# Mutations in an antibody Fv modelled against Paenibacillus host factor-I protein

The binder, an antibody Fv, covered a surface of Paenibacillus host factor-I protein formed mainly by the N-terminal helix, the loop after it and the adjoining strands. This surface combined hydrophobic side chains and exposed backbone with charged residues at its margins.

Target sequence: MKLIDRYNIYFLSLSKITVFLSNGRIVRGHIIQLHDDFLSIHDRTYGPIDIPFQSVVAVAPMSNLRKRTKKKRVVRTQAIPLSQA

Starting Fv: VH: QVQLQQPGAELVKPGASVKLSCKASGYTFTDSNMNWVKQRPGQGLEWIGNINPDSGLANYNEKFKRKATLTVDTSSSTAYMQLSSLTSDDSAVYYCVRHDLESLEGFYWGQGTLVTVSA VL: DIVMTQAAPSVSVTPGESVSISCRSSKSLKNRFNISFFYWFLQRPGQSPQLLIYRISSRASGVPDRFSGSGSGTAFTLRISRVEAEDVGVYYCLQFYNRRLTFGAGTKLELK

Modelled complex:
Amino acid sequence: MKLIDRYNIYFLSLSKITVFLSNGRIVRGHIIQLHDDFLSIHDRTYGPIDIPFQSVVAVAPMSNLRKRTKKKRVVRTQAIPLSQA
Amino acid sequence: QVQLQQPGAELVKPGASVKLSCKASGYTFTDSNMNWVKQRPGQGLEWIGNINPDSGLANYNEKFKRKATLTVDTSSSTAYMQLSSLTSDDSAVYYCVRHDLESLEGFYWGQGTLVTVSA
Amino acid sequence: DIVMTQAAPSVSVTPGESVSISCRSSKSLKNRFNISFFYWFLQRPGQSPQLLIYRISSRASGVPDRFSGSGSGTAFTLRISRVEAEDVGVYYCLQFYNRRLTFGAGTKLELK
Repeated sequence: MKLIDRYNIYFLSLSKITVFLSNGRIVRGHIIQLHDDFLSIHDRTYGPIDIPFQSVVAVAPMSNLRKRTKKKRVVRTQAIPLSQA
Repeated sequence: QVQLQQPGAELVKPGASVKLSCKASGYTFTDSNMNWVKQRPGQGLEWIGNINPDSGLANYNEKFKRKATLTVDTSSSTAYMQLSSLTSDDSAVYYCVRHDLESLEGFYWGQGTLVTVSA
Repeated sequence: DIVMTQAAPSVSVTPGESVSISCRSSKSLKNRFNISFFYWFLQRPGQSPQLLIYRISSRASGVPDRFSGSGSGTAFTLRISRVEAEDVGVYYCLQFYNRRLTFGAGTKLELK
């Protein structure tokens, strides 16, 4: 499964996610739209933010953040094949 | 076993509101989206909207945007749909439907609640 | 918005024979992520809908092999061989696209 397939699952399910960027910044919100080479995410503070896929280091569901002292949860290209049967 | 418990019936008056419940068990409630579907007697299925219980975000069919409000209570694993300003057109069976995009067969239906709006 | 069309509101079939039920989407359902979100449901009299087919052609658990799905693009078909009394009910196609569910109007299967 490609990482883009994981992004599509988050988009379709209305998930809130944490996106870890290569510049060390973190963006949190839900995916507004997926494009060929970037995603648009709704941030509570800044509204729509366009993130090139190349700038993403890791993605995690925000539910893990709410449960404890926050540590990022890494979701990589070797991610879950659940959307493929 | 996945189960979605809905009350069998609700009798309501025109102009009132009703809040329908759907209690989930047999799976992690926050892992799957909950949909609501309307079926008038002898009629087809109509999608009202869905909600992600983890994020609390909801998406609505435009036809129902001013009729229905979807909420969840994660502490009780219960989804709710409030229907407002009821008319006879709202008399129908209302199903809650679990949809999990990551599972192969990801649809499970409640038994439905028959809402009757008595004139 | 997508419209799912089941052109036949009903079909009648002699027990033991085969029948096909058609569904068309108003728009090609290609997903750039290679995931097809097309389903068939059966609603028997007095019951909730039951999943028969997911991802166009995969049978749900416990569904007999006399049910099969096919299709691509905008046209989809459910085939039922050796129809039995328990198959009586209304068959709905369903698409999940862009966060939304869209049902066909249903096709009622009756025995002669």

Numbering is sequential along each chain, and binder residues are labelled heavy or light. Each step mutated the baseline, meaning the best design up to that point. All structures and binding effects were predicted by a model, and none is an experimental finding.

## 1. Heavy p.Asn52Val

Heavy p.Asn52Val was predicted to be very harmful. In CDR-H2, the asparagine had hydrogen-bonded to the backbone of target Ser13 and rested against Leu14. Valine's side chain cannot form that bond, which may explain why the mutant could not be placed reliably.

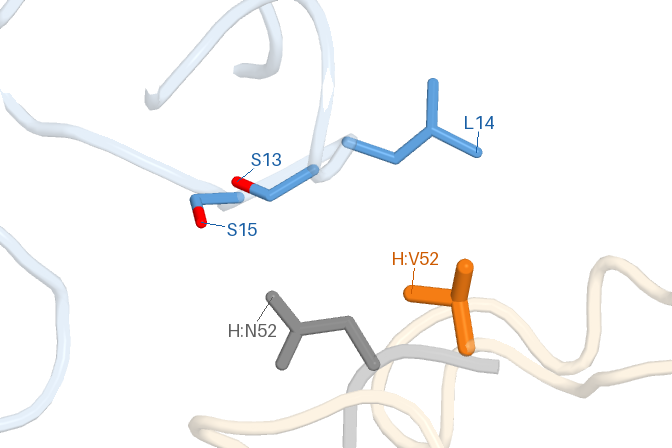
Heavy p.Asn52Val is shown with the old side chain in gray, the new one in orange, and target Ser13, Leu14 and Ser15 in blue. Throughout, dashed lines are the polar contacts of just the one model drawn; the discussion ignores those that don't recur across predictions.

## 2. Light p.Arg99Met

Computed binding went down sharply with light p.Arg99Met. This CDR-L3 arginine had hydrogen-bonded to the target backbone at Phe11 and Ile31 while lying against Phe11, Leu12 and Leu14. Methionine is long but lacks hydrogen-bond donors, a likely reason that no dependable pose emerged.

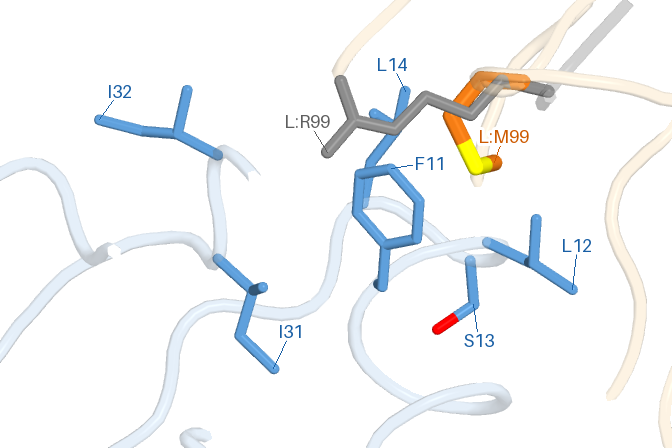
Light p.Arg99Met is shown with target Phe11 through Leu14, Ile31 and Ile32.

## 3. Light p.Phe33Val

Light p.Phe33Val was predicted to be harmless but brought no gain, so it was not kept. The CDR-L1 ring had contacted target Ile4, Asn8 and Leu34, whereas valine only grazed the first two. Aromatic bulk therefore seemed dispensable here.

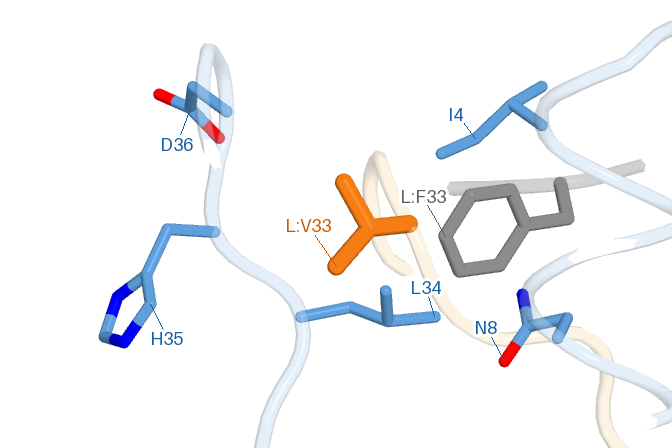
Light p.Phe33Val is shown near target Ile4, Asn8 and Leu34, with the old binder overlaid on the new pose.

## 4. Light p.Arg55Trp

With light p.Arg55Trp, the Fv was less likely to bind, by the model. The CDR-L2 arginine had made no consistent target contact, yet tryptophan left the pose uncertain. The contacts did not explain this loss.

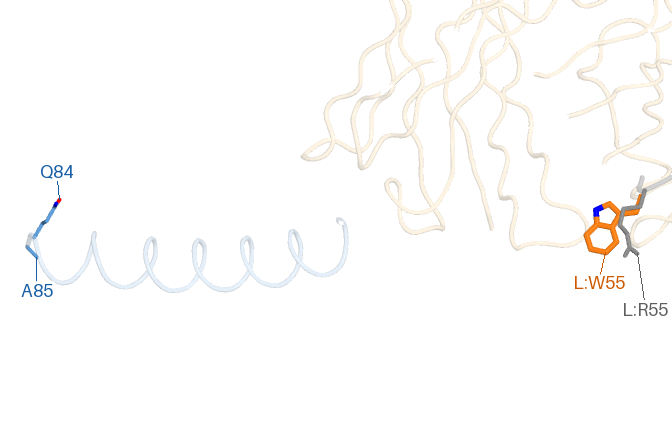
Light p.Arg55Trp is shown with target Gln84 and Ala85.

## 5. Heavy p.Leu57Gly

Heavy p.Leu57Gly was far inferior to the baseline by the score. The CDR-H2 leucine had nestled against target Leu14, Lys16 and His30. Glycine gave no credible complex, probably because it removed this nonpolar surface and perhaps also loosened the loop.

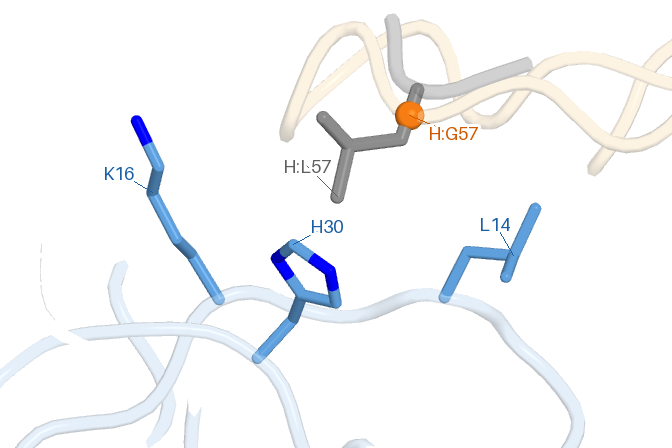
Heavy p.Leu57Gly is shown with target Leu14, Lys16 and His30.

## 6. Heavy p.Asn52Ser

Heavy p.Asn52Ser sent computed binding down steeply. No reliable arrangement replaced the asparagine's contacts with target Ser13 and Leu14. Serine can form hydrogen bonds but is shorter, suggesting that polarity without the same reach was insufficient.

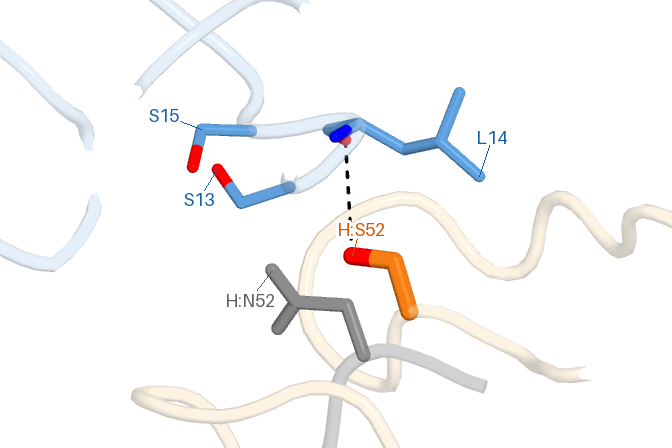
Heavy p.Asn52Ser is shown with target Ser13, Leu14 and Ser15.

## 7. Heavy p.Ser55Glu

The model predicted heavy p.Ser55Glu to be strongly harmful. This CDR-H2 serine had hydrogen-bonded to the backbone of target Leu14 and touched Lys16. Despite that nearby positive charge, glutamate yielded no trustworthy pose, possibly because it is too long and cannot donate a hydrogen bond.

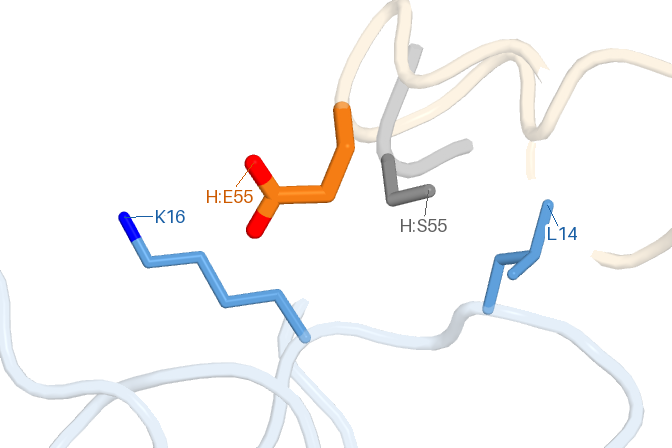
Heavy p.Ser55Glu is shown with target Leu14 and Lys16.

## 8. Heavy p.Asn59Phe

Computed binding was essentially unchanged by heavy p.Asn59Phe. In CDR-H2, the ring turned a glancing contact with target Leu14 into a fuller one, apparently without net benefit. The starting design remained the baseline.

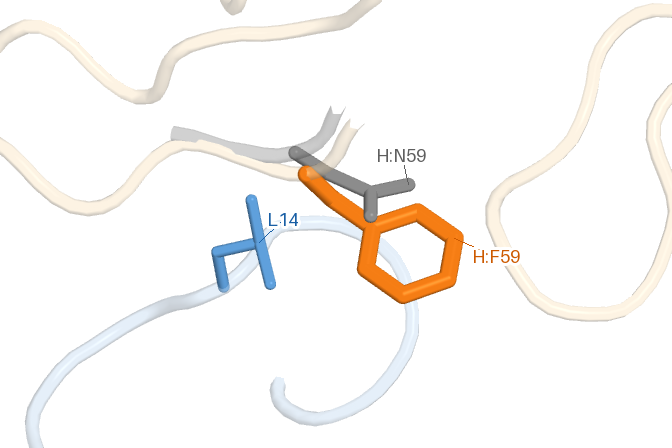
Heavy p.Asn59Phe is shown with target Leu14.

## 9. Light p.Asn31Arg

Light p.Asn31Arg was predicted to be helpful and entered the baseline. The CDR-L1 asparagine had lacked a stable target contact, and arginine merely brushed target Lys2.

Next door, however, light Arg32 gained a hydrogen bond from its backbone to target Lys2 and a contact with Ile4. Heavy Leu101 also reached target Ile9, while light Phe33 lost target Leu34. The benefit was plausibly indirect, arising from how the loops settled.

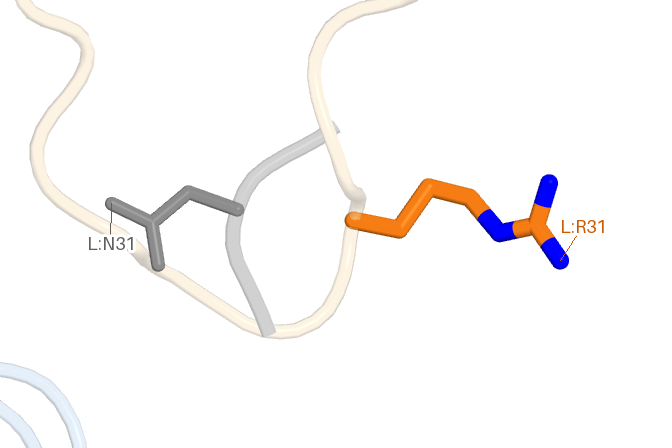
Light p.Asn31Arg is shown with the old binder overlaid on the new pose and no target residue close enough to draw.

## 10. Heavy p.Leu57Ile

By the score, heavy p.Leu57Ile was inferior to the new baseline. Isoleucine still met target Leu14 and His30, but the pose shifted. Heavy Asn59 gained contact with target Leu14, while the contacts acquired in step 9 disappeared. Together with the glycine result, this suggested that the position depended on shape as well as hydrophobic bulk.

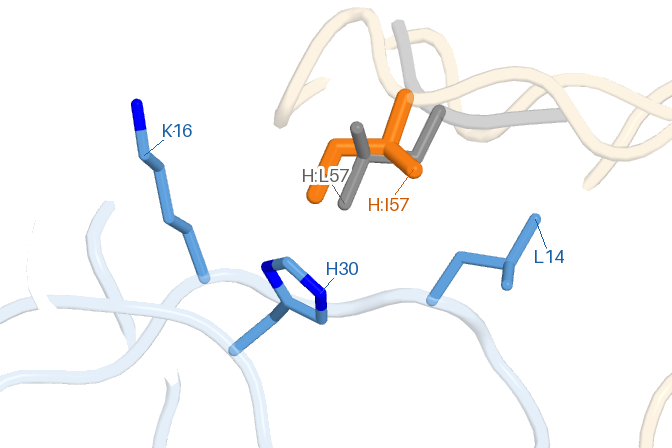
Heavy p.Leu57Ile is shown with target Leu14, Lys16 and His30.

## 11. Heavy p.Asn52Gln

Heavy p.Asn52Gln made the Fv much less likely to bind, by the model. Glutamine retained the amide that had bonded to the backbone of target Ser13, but set it one carbon farther out, and no convincing pose was found. Taken with valine and serine, this pointed to a need for an amide at asparagine's length.

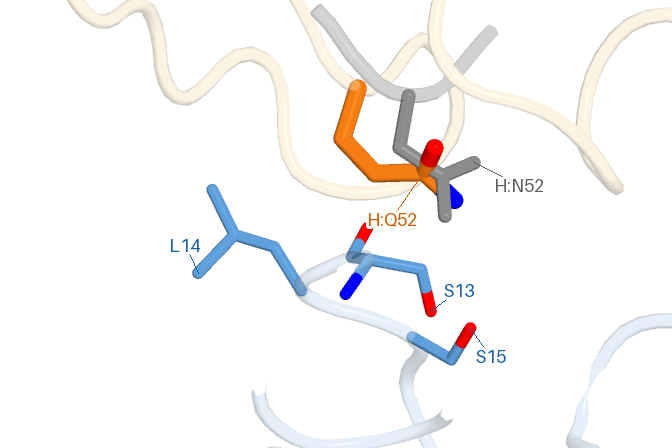
Heavy p.Asn52Gln is shown with target Ser13, Leu14 and Ser15.

## 12. Heavy p.Asn33Thr

Computed binding went up with heavy p.Asn33Thr, which was carried forward. In CDR-H1, threonine stayed against target Ser13 but gave up the asparagine's hydrogen bond to its backbone. The compact, branched side chain may have fitted better, although the contacts alone did not account for the gain.

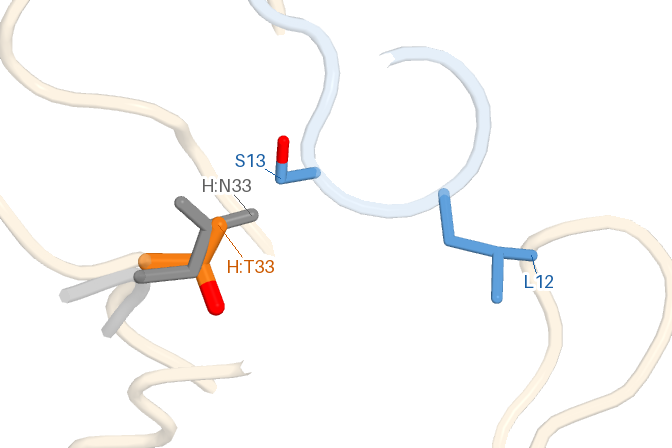
Heavy p.Asn33Thr is shown with target Leu12 and Ser13.

## 13. Light p.Arg99Phe

Light p.Arg99Phe was predicted to be severely harmful. A phenyl ring cannot reproduce arginine's hydrogen bonds to the target backbone at Phe11 and Ile31, and the Fv had no well-defined placement. As with methionine, hydrophobic bulk appeared to be no substitute.

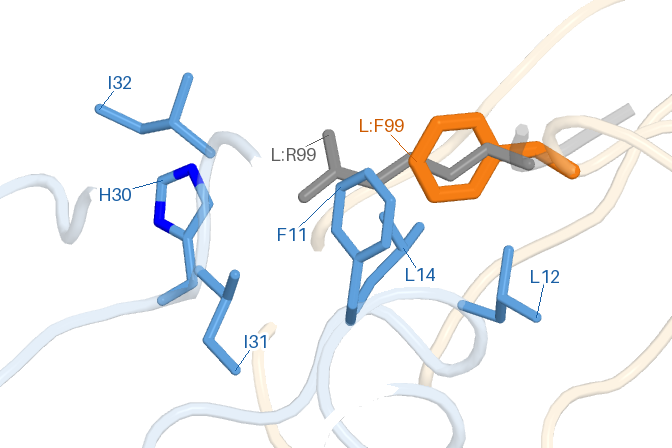
Light p.Arg99Phe is shown with target Phe11, Leu12, Leu14 and His30 through Ile32.

## 14. Heavy p.Leu101Thr

Heavy p.Leu101Thr was superior by the score and joined the baseline. The CDR-H3 leucine had contacted target Ile9, Leu12 and Ser13, of which threonine kept only Ser13. Heavy Leu104 took over the other two, and the backbone of heavy Glu102 gained a hydrogen bond to target Arg6.

Light Arg32 lost its bond to target Lys2, and light Phe33 lost a contact with target Asp5. The smaller residue may have let CDR-H3 settle against the helix well enough to outweigh these losses.

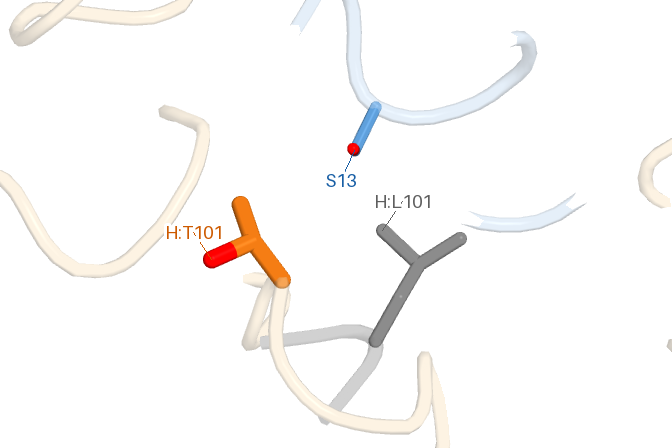
Heavy p.Leu101Thr is shown near target Ser13, with the old binder overlaid on the new pose.

## 15. Light p.Arg32Leu

Light p.Arg32Leu left computed binding about level and was not adopted. The CDR-L1 arginine had formed a salt bridge with target Asp36, a hydrogen bond to the Leu34 backbone and a contact with His35. Leucine instead lay against target Ile4 and Asp36. Light Asn34 exchanged a contact with target Lys2 for one with Asp5, and heavy Thr71 met target Thr77. The new packing may have offset the lost polar interactions.

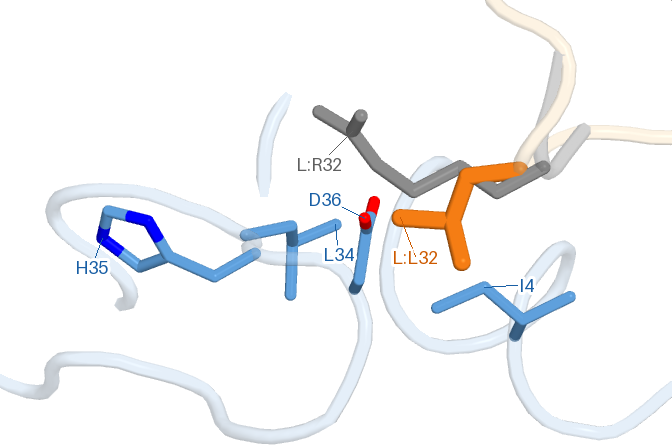
Light p.Arg32Leu is shown with target Ile4, Leu34, His35 and Asp36.

## 16. Heavy p.Ser55Asn

After heavy p.Ser55Asn, computed binding went far down. Asparagine preserved the hydrogen bond to the backbone of target Leu14 but no longer touched Lys16, and light Phe33 lost contact with target Leu34. These modest changes only partly explained so large a drop, though both this mutant and the glutamate suggested little room beyond serine.

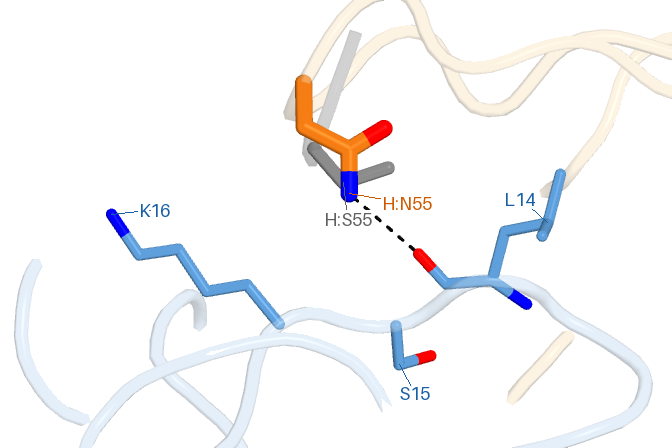
Heavy p.Ser55Asn is shown with target Leu14, Ser15 and Lys16.

## 17. Light p.Phe33Asn

Light p.Phe33Asn was predicted to be harmful. The ring had lain against target Ile4, Asn8 and Leu34. Asparagine contacted target Ile4 and Asp36, hydrogen-bonded to the backbones of His35 and Asp36, and bonded to Asn8 through its own backbone. Light Ile35 also reached target Asn8.

However, heavy Glu102 lost its salt bridge and hydrogen bond to target Arg6, and light Arg32 lost its bond to target Leu34. Since valine had been tolerated in an earlier baseline, these disruptions were a likelier cause than removal of the ring itself.

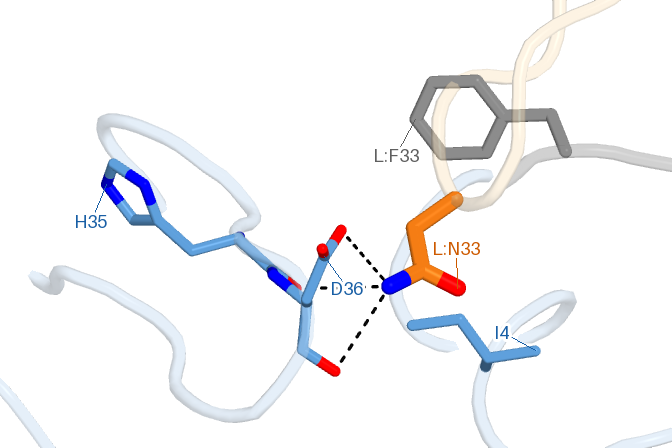
Light p.Phe33Asn is shown near target Ile4, His35 and Asp36, with the old binder overlaid on the new pose.

## Final design

The best design combined light p.Asn31Arg, heavy p.Asn33Thr and heavy p.Leu101Thr. It was far superior to the start by the score, and its interface was predicted with confidence.

Final Fv: VH: QVQLQQPGAELVKPGASVKLSCKASGYTFTDSTMNWVKQRPGQGLEWIGNINPDSGLANYNEKFKRKATLTVDTSSSTAYMQLSSLTSDDSAVYYCVRHDTESLEGFYWGQGTLVTVSA VL: DIVMTQAAPSVSVTPGESVSISCRSSKSLKRRFNISFFYWFLQRPGQSPQLLIYRISSRASGVPDRFSGSGSGTAFTLRISRVEAEDVGVYYCLQFYNRRLTFGAGTKLELK

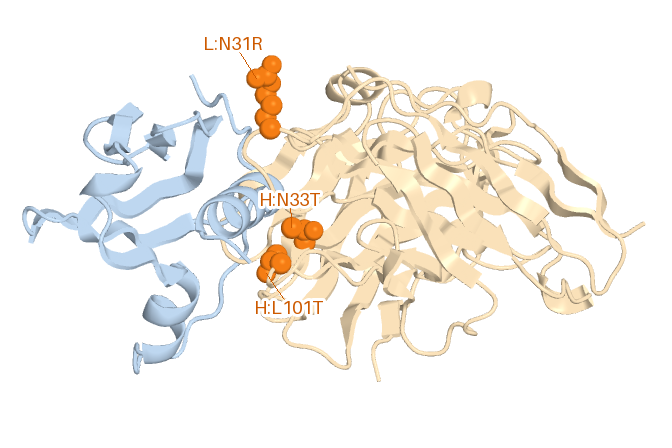
The final complex is shown with the target in pale blue, the binder in pale orange and the side chains that differ from the start as orange spheres.

## What the predictions favored

The predictions favored precise hydrogen bonding to the target backbone around the end of the N-terminal helix. This called for a short amide at heavy Asn52 facing target Ser13 and Leu14, a small hydroxyl at heavy Ser55 facing target Leu14, and a guanidinium at light Arg99 spanning target Phe11 and Ile31. Beside them, heavy Leu57 supplied the preferred hydrophobic shape against target Leu14 and His30.

Around this core, the model preferred compact threonines at heavy 33 and 101, next to target Ser13, and arginine at light 31. It tolerated leucine at light 32, valine at light 33 and phenylalanine at heavy 59.

The predictions argued against resizing the core side chains, replacing their donors with hydrophobic groups, placing tryptophan at light 55, or adding local hydrogen bonds at the expense of contacts elsewhere, such as those between heavy Glu102 and target Arg6.